# Refining a minibinder against a ParB/Sulfiredoxin domain protein

The target is a ParB/Sulfiredoxin domain-containing protein from Enterococcus asini, and the binder is a helical design of 66 residues. All structures and effects on binding are computed by a predictive model, not measured.

Target sequence: MKLPLKELQPSQLYLSQDKVQKVISWYDSSPMTPIFVRKFANCEGWVITDGHTRAFVASLKGATTIPVQLDEEDYSDAVIKLYEQCIDWCREESISQVSDLATRQLLQKDYQVFWIDRCQKQLS

Starting design: MKIDIDELIKEGPDAILFIYRQYFDDDEEGEDNQKLKKLYYKYKKSGSEEDFKEFEKFWKEILKKQ

Predicted complex (target, then binder):
Amino acid sequence: MKLPLKELQPSQLYLSQDKVQKVISWYDSSPMTPIFVRKFANCEGWVITDGHTRAFVASLKGATTIPVQLDEEDYSDAVIKLYEQCIDWCREESISQVSDLATRQLLQKDYQVFWIDRCQKQLS
Amino acid sequence: MKIDIDELIKEGPDAILFIYRQYFDDDEEGEDNQKLKKLYYKYKKSGSEEDFKEFEKFWKEILKKQ
């Protein structure tokens, strides 16, 4: 199934520059595994739960649609609330599509500190 | 700051999956990523403590490489 890229709500504030370069290195030579999308109570559209870097690179390459698959994982209430918080963080920073992440590419060590650690603290 | 798997275990396997996705996002062809996903879904199907411990052991091995 394919969905319009501009209609997919991100659930993270940053990208890893190292991961972006890795996806760029294979994007033109390999088929893309579908990204995961899911509905949440605080967002009317589809939300990306995994595959932000693939979606971003697809946008850079001029794609208007992307292959998606439904994220059917049975998340606990704590993880659902974390995704909803991540969506709210994106809205606060005016991030409504993956192209909005273009200025949010971090070196891997900073991505770990400013994004991964942030999410881990929210779970604790 | 390193990922603290002992803290994440308290929140359950889906919290570990969430942090795992942020850490290994879009590294679908990585051997460690593939093995860890297989171990996670094996535990998810069985619900057994033994499968969870195998998943946990491998996740800790990955973190030591960092």

The binder docks mainly through its second helix. Its Phe18 lies among target Val79, Leu82, Tyr83 and Cys119, while its Asp14, Arg21, Gln22 and Tyr23 hydrogen-bond to target Ser76, Tyr75, Trp115 and Gln112, respectively. The acidic loop that follows reaches target Lys22 and Arg54, and binder Lys44, on the third helix, pairs with target Glu73.

## Round 1

Changing glutamate 28 to proline and tyrosine 43 to tryptophan is predicted to improve binding, and both replacements are kept. Binder Glu28 pairs with target Arg54 but also sits near the like charge of target Asp50. Proline instead rests against target Thr33 and Arg54, and binder Arg21 gains a salt bridge to target Asp50. Reduced repulsion may help, although Trp43 could also contribute despite having no stable target contact.

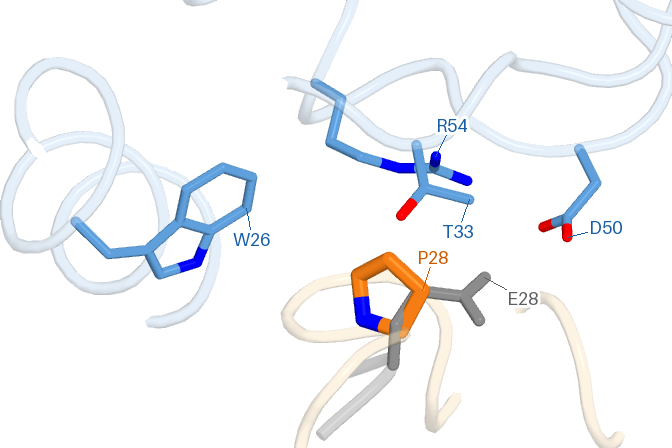
Glutamate 28 (gray) to proline (orange), with target Trp26, Thr33, Asp50 and Arg54 in blue. Each close-up shows one of several predicted models, with close polar atoms joined by dashes; the description keeps to bonds found in a majority of the models.

## Round 2

Aspartate 14 to leucine scores far below the best design so far. The aspartate hydrogen-bonds to both the backbone and side chain of target Ser76. A leucine side chain can do neither, which may explain why this variant cannot be placed reliably. Asp14 stays.

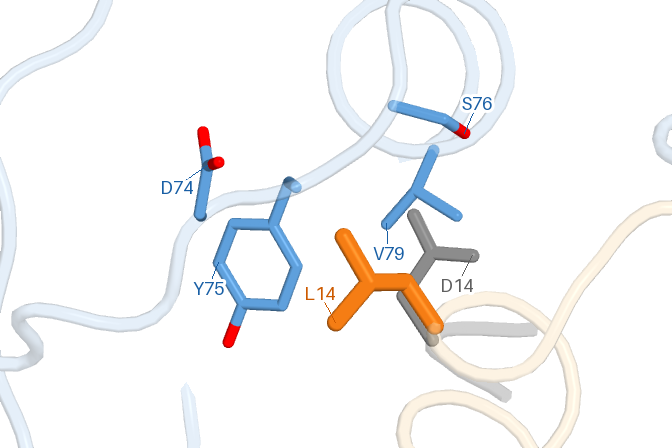
Aspartate 14 to leucine, beside target Tyr75, Ser76 and Val79.

## Round 3

For aspartate 26 to tyrosine with lysine 44 to tyrosine, the predicted effect is strongly negative, and both are dropped. Binder Asp26 now forms a salt bridge with target Lys22, as binder Lys44 does with target Glu73. Losing both charges is a plausible cause, but the new docking is uncertain and neither replacement is isolated.

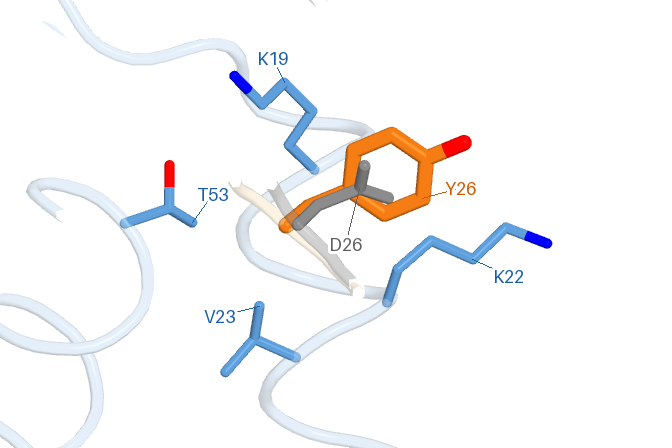
Aspartate 26 to tyrosine, with target Lys19, Lys22, Val23 and Thr53.

## Round 4

Isoleucine 16 to valine is predicted to be harmless, with no gain, and is not adopted. Although this position is on the docking helix, neither side chain consistently touches the target. Binder Ile19 picks up contact with target Leu123, to no evident benefit.

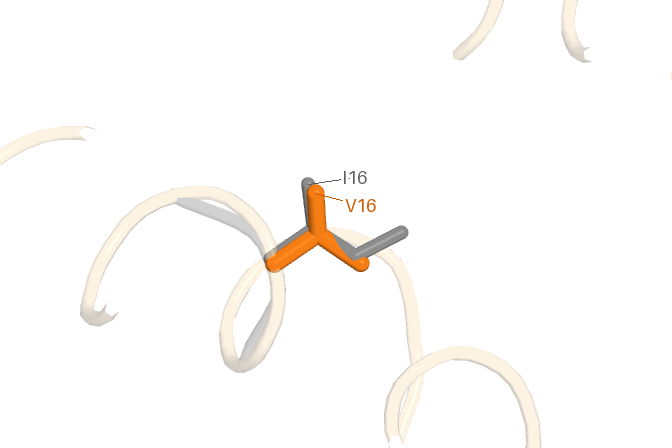
Isoleucine 16 to valine, with no target residue close enough to draw.

## Round 5

Together, tyrosine 23 to isoleucine and aspartate 27 to alanine are predicted to impair binding, so neither is kept. Binder Tyr23 hydrogen-bonds to target Gln112 and leans on target Ile116, while binder Asp27 pairs with target Lys22. The variant has no dependable placement, perhaps because its nonpolar side chains cannot make either polar link.

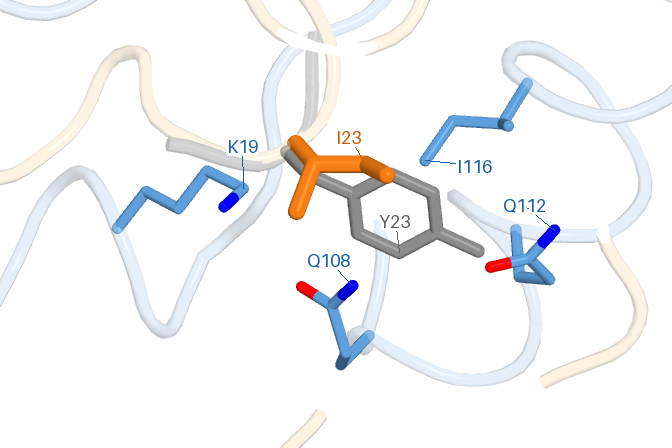
Tyrosine 23 to isoleucine, near target Lys19, Gln112 and Ile116.

## Round 6

Isoleucine 62 to leucine scores level with the best design so far, and Ile62 remains. The swap preserves size and hydrophobicity at a site on the binder's fourth helix where neither residue engages the target steadily.

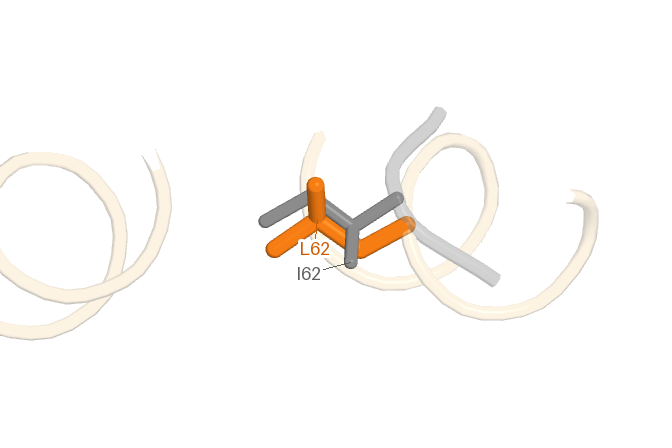
Isoleucine 62 to leucine, with no target residue nearby.

## Round 7

Isoleucine 3 to serine plus arginine 21 to lysine leaves predicted binding about the same, and neither is carried forward. Serine gives up the contact with target Ile116. Lysine loses the salt bridge to target Asp50, keeps the links to target Asp71 and Tyr75, and adds hydrogen bonds to target Tyr83 and the Thr49 backbone. This acidic site appears to accept either positive side chain.

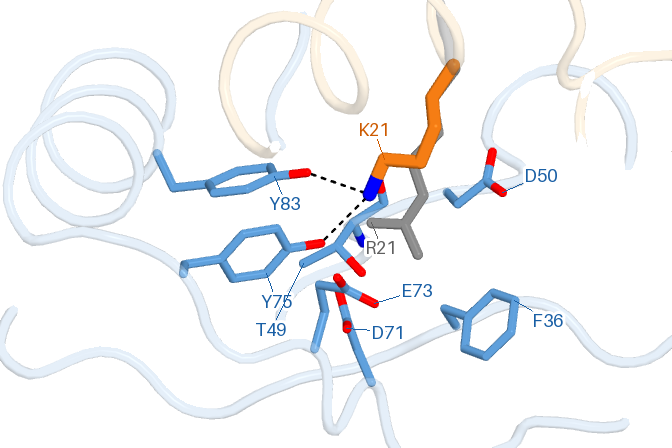
Arginine 21 to lysine, among target Thr49, Asp50, Asp71, Tyr75 and Tyr83.

## Round 8

The combination of aspartate 4 to threonine and aspartate 26 to isoleucine is predicted to be harmful and is discarded. Binder Asp4 only grazes target Gln120, so the salt bridge from binder Asp26 to target Lys22 seems the likelier loss. With two replacements and an unreliable pose, that remains an inference.

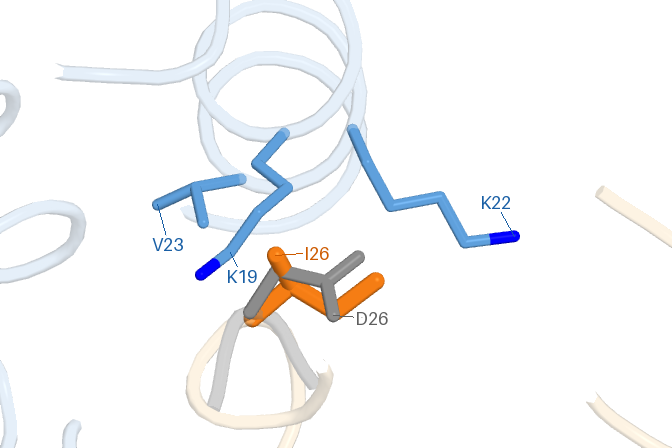
Aspartate 26 to isoleucine, beside target Lys19, Lys22 and Val23.

## Round 9

Phenylalanine 18 to valine with tyrosine 40 to glutamate is predicted to impair binding severely, and both are rejected. The phenylalanine ring sits against target Leu82, Tyr83 and Cys119, a surface that valine is probably too small to cover. Glutamate may also repel target Glu73, which binder Tyr40 brushes. No trustworthy pose is available to check either idea.

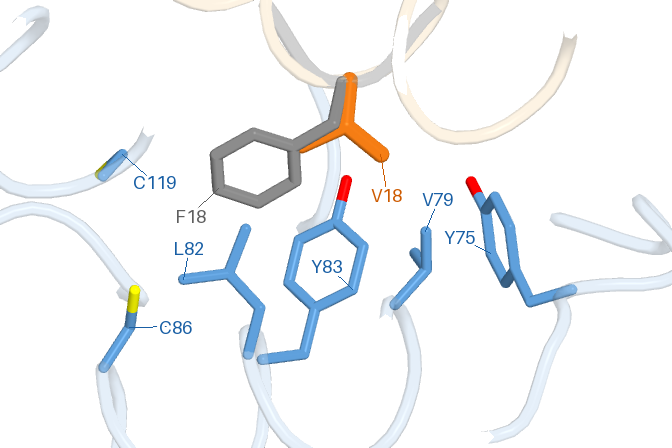
Phenylalanine 18 to valine, among target Val79, Leu82, Tyr83 and Cys119.

## Round 10

Methionine 1 to glutamine, lysine 2 to asparagine and isoleucine 3 to valine have a neutral predicted effect together and are not retained. The binder's first two positions only skim the target around Gln112, before and after. Valine loosens the contact with target Ile116, suggesting that this terminus contributes little.

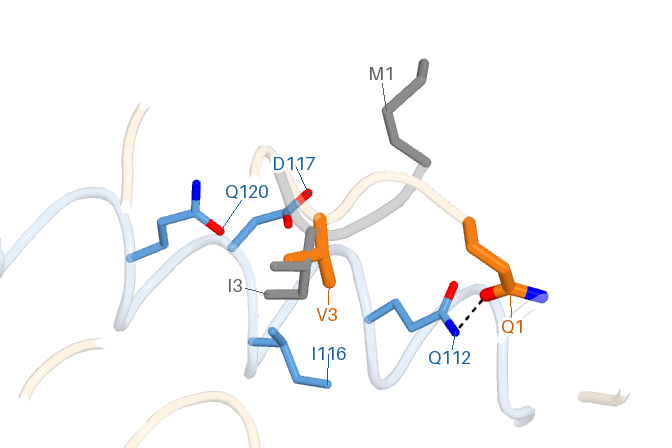
Isoleucine 3 to valine and methionine 1 to glutamine, with target Gln112, Ile116, Asp117 and Gln120.

## Round 11

With phenylalanine 18 to tryptophan, glutamine 22 to histidine and lysine 44 to alanine, the variant scores far below the best design so far and is set aside. Its position on the target is unresolved. Tryptophan may crowd the hydrophobic site, histidine may miss glutamine's hydrogen bond to target Trp115, and alanine cannot pair with target Glu73. Any of these could be responsible.

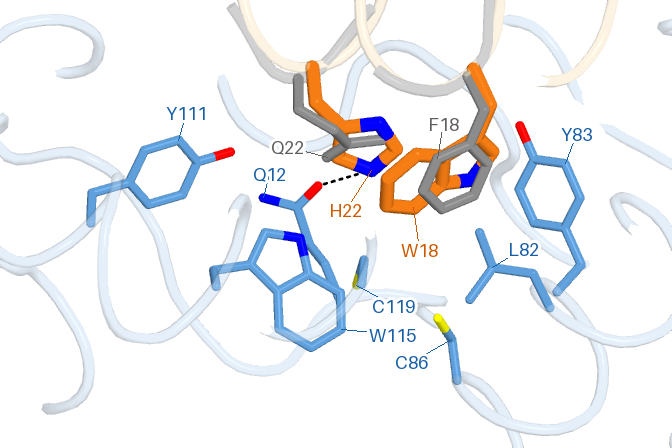
Glutamine 22 to histidine and phenylalanine 18 to tryptophan, with target Leu82, Tyr83, Tyr111 and Trp115.

## Round 12

The predicted effect of lysine 2 to asparagine with arginine 21 to phenylalanine is negative, and the pair is dropped. Binder Lys2 is peripheral, whereas binder Arg21 bridges target Asp50 and Asp71. The new pose is uncertain, but the contrast with lysine in round 7 suggests that position 21 needs its positive charge.

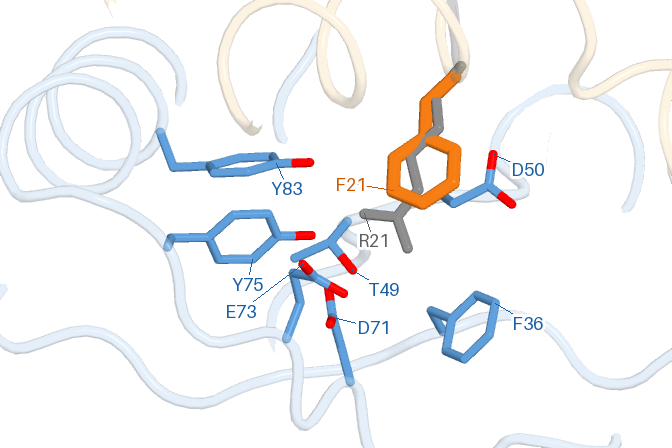
Arginine 21 to phenylalanine, near target Asp50, Asp71 and Tyr75.

## Round 13

Aspartate 14 to serine with isoleucine 16 to valine is predicted to be helpful, and both are carried forward. Serine keeps the hydrogen bonding to target Ser76, which leucine cannot offer, and still lies against target Tyr75 and Val79. Valine alone is neutral in round 4, pointing to serine or the combination, though the preserved contacts do not explain the gain.

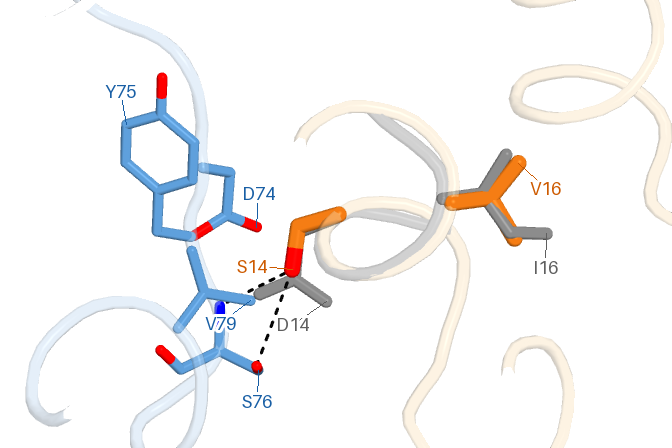
Aspartate 14 to serine and isoleucine 16 to valine, with target Asp74, Tyr75, Ser76 and Val79.

## Round 14

A variant with lysine 2 to asparagine, glutamate 11 to leucine and lysine 60 to tyrosine scores above the best design so far and takes its place. Binder position 11 touches target Leu123 before and after, and leucine is plausibly the better partner for that hydrophobic residue, even as binder Ala15 loses contact with it. Binder Asn2 makes only glancing contacts and Tyr60 no lasting ones, but no single replacement can be credited.

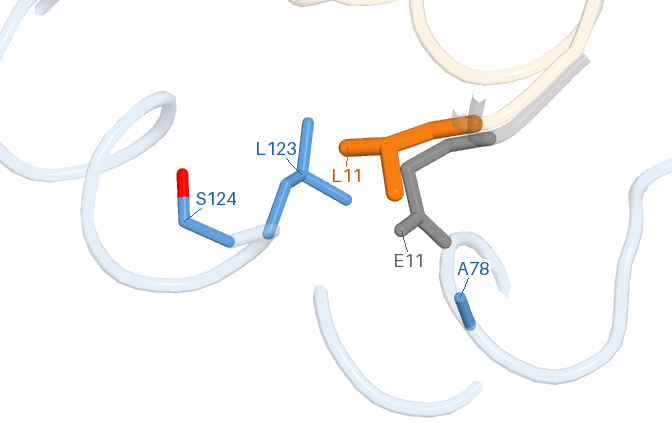
Glutamate 11 to leucine, beside target Ala78, Leu123 and Ser124.

## Round 15

Isoleucine 3 to valine and tyrosine 40 to phenylalanine make little predicted difference and are left out. Either residue at binder position 3 only brushes target Gln112 and Gln120. Phenylalanine loses a marginal contact with target Glu73, and a salt bridge gained between binder Asp27 and target Lys22 brings no net advantage.

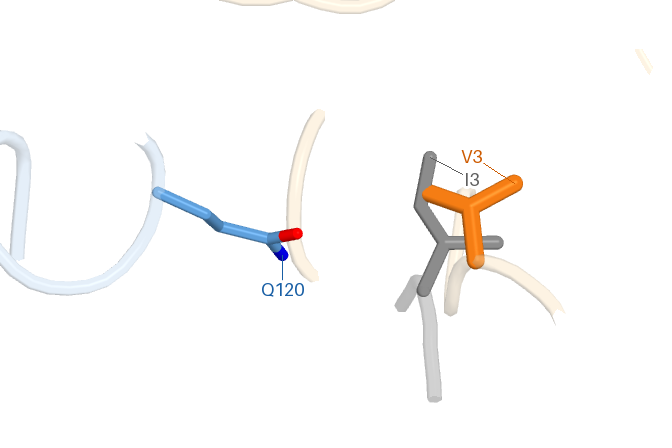
Isoleucine 3 to valine, near target Gln120.

## Round 16

Glycine 30 to serine is predicted to improve binding and is kept. Neither residue holds a contact with the target, so the effect is probably indirect. Serine may restrict the flexible loop, where binder Asp26 gains a hydrogen bond to target Thr33. Contacts shift elsewhere too: binder Ser14 gains a hydrogen bond to target Ser76 and loses one to the target Asp74 backbone.

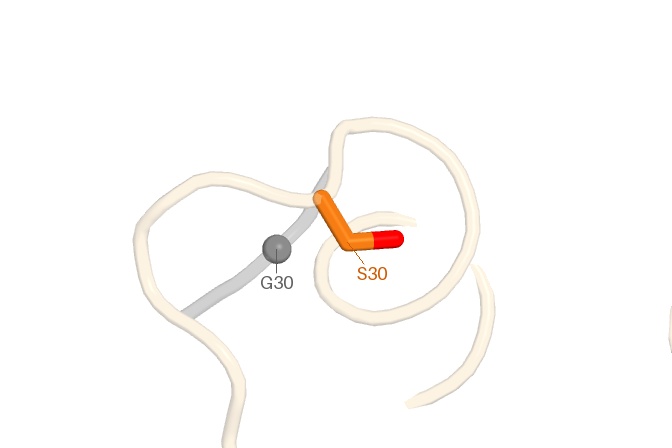
Glycine 30 to serine, with no target residue within drawing range.

## The resulting design

The best design overall comes from round 16 and scores far above the start, with a confidently predicted interface. It carries Asn2, Leu11, Ser14, Val16, Pro28, Ser30, Trp43 and Tyr60.

Final sequence: MNIDIDELIKLGPSAVLFIYRQYFDDDPESEDNQKLKKLYYKWKKSGSEEDFKEFEKFWYEILKKQ

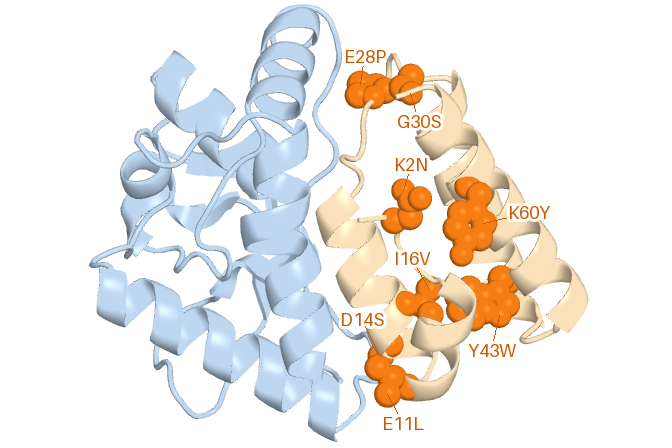
The whole final complex, with the target pale blue, the binder pale orange and side chains that differ from the start as orange spheres.

## What this target wants from a binder

The predictions favor a docking helix that combines hydrophobic packing with specific polar links. Binder Phe18 covers the target patch around Leu82 and Tyr83, while binder Leu11 and Ile19 meet target Leu123. Position 14 suits a small hydrogen-bonding residue facing target Ser76, and position 21 a positive one facing target Asp50 and Asp71. Binder Gln22, Tyr23 and Lys44 appear worth keeping for their links to target Trp115, Gln112 and Glu73.

In the binder's loop, the favored design has Pro28 and Ser30 alongside acidic residues at 26, 27 and 29, which hydrogen-bond to target Thr33, Trp26, Ser29 and Ser30. Binder positions 1 to 3, 16 and 62 tolerate the replacements tried.

The clearest thing to avoid is leucine at 14. Resizing Phe18, removing the charge at 21, 26, 27 or 44, and replacing Gln22 or Tyr23 also accompany weaker predicted binding, although each is tested only in combination with other replacements.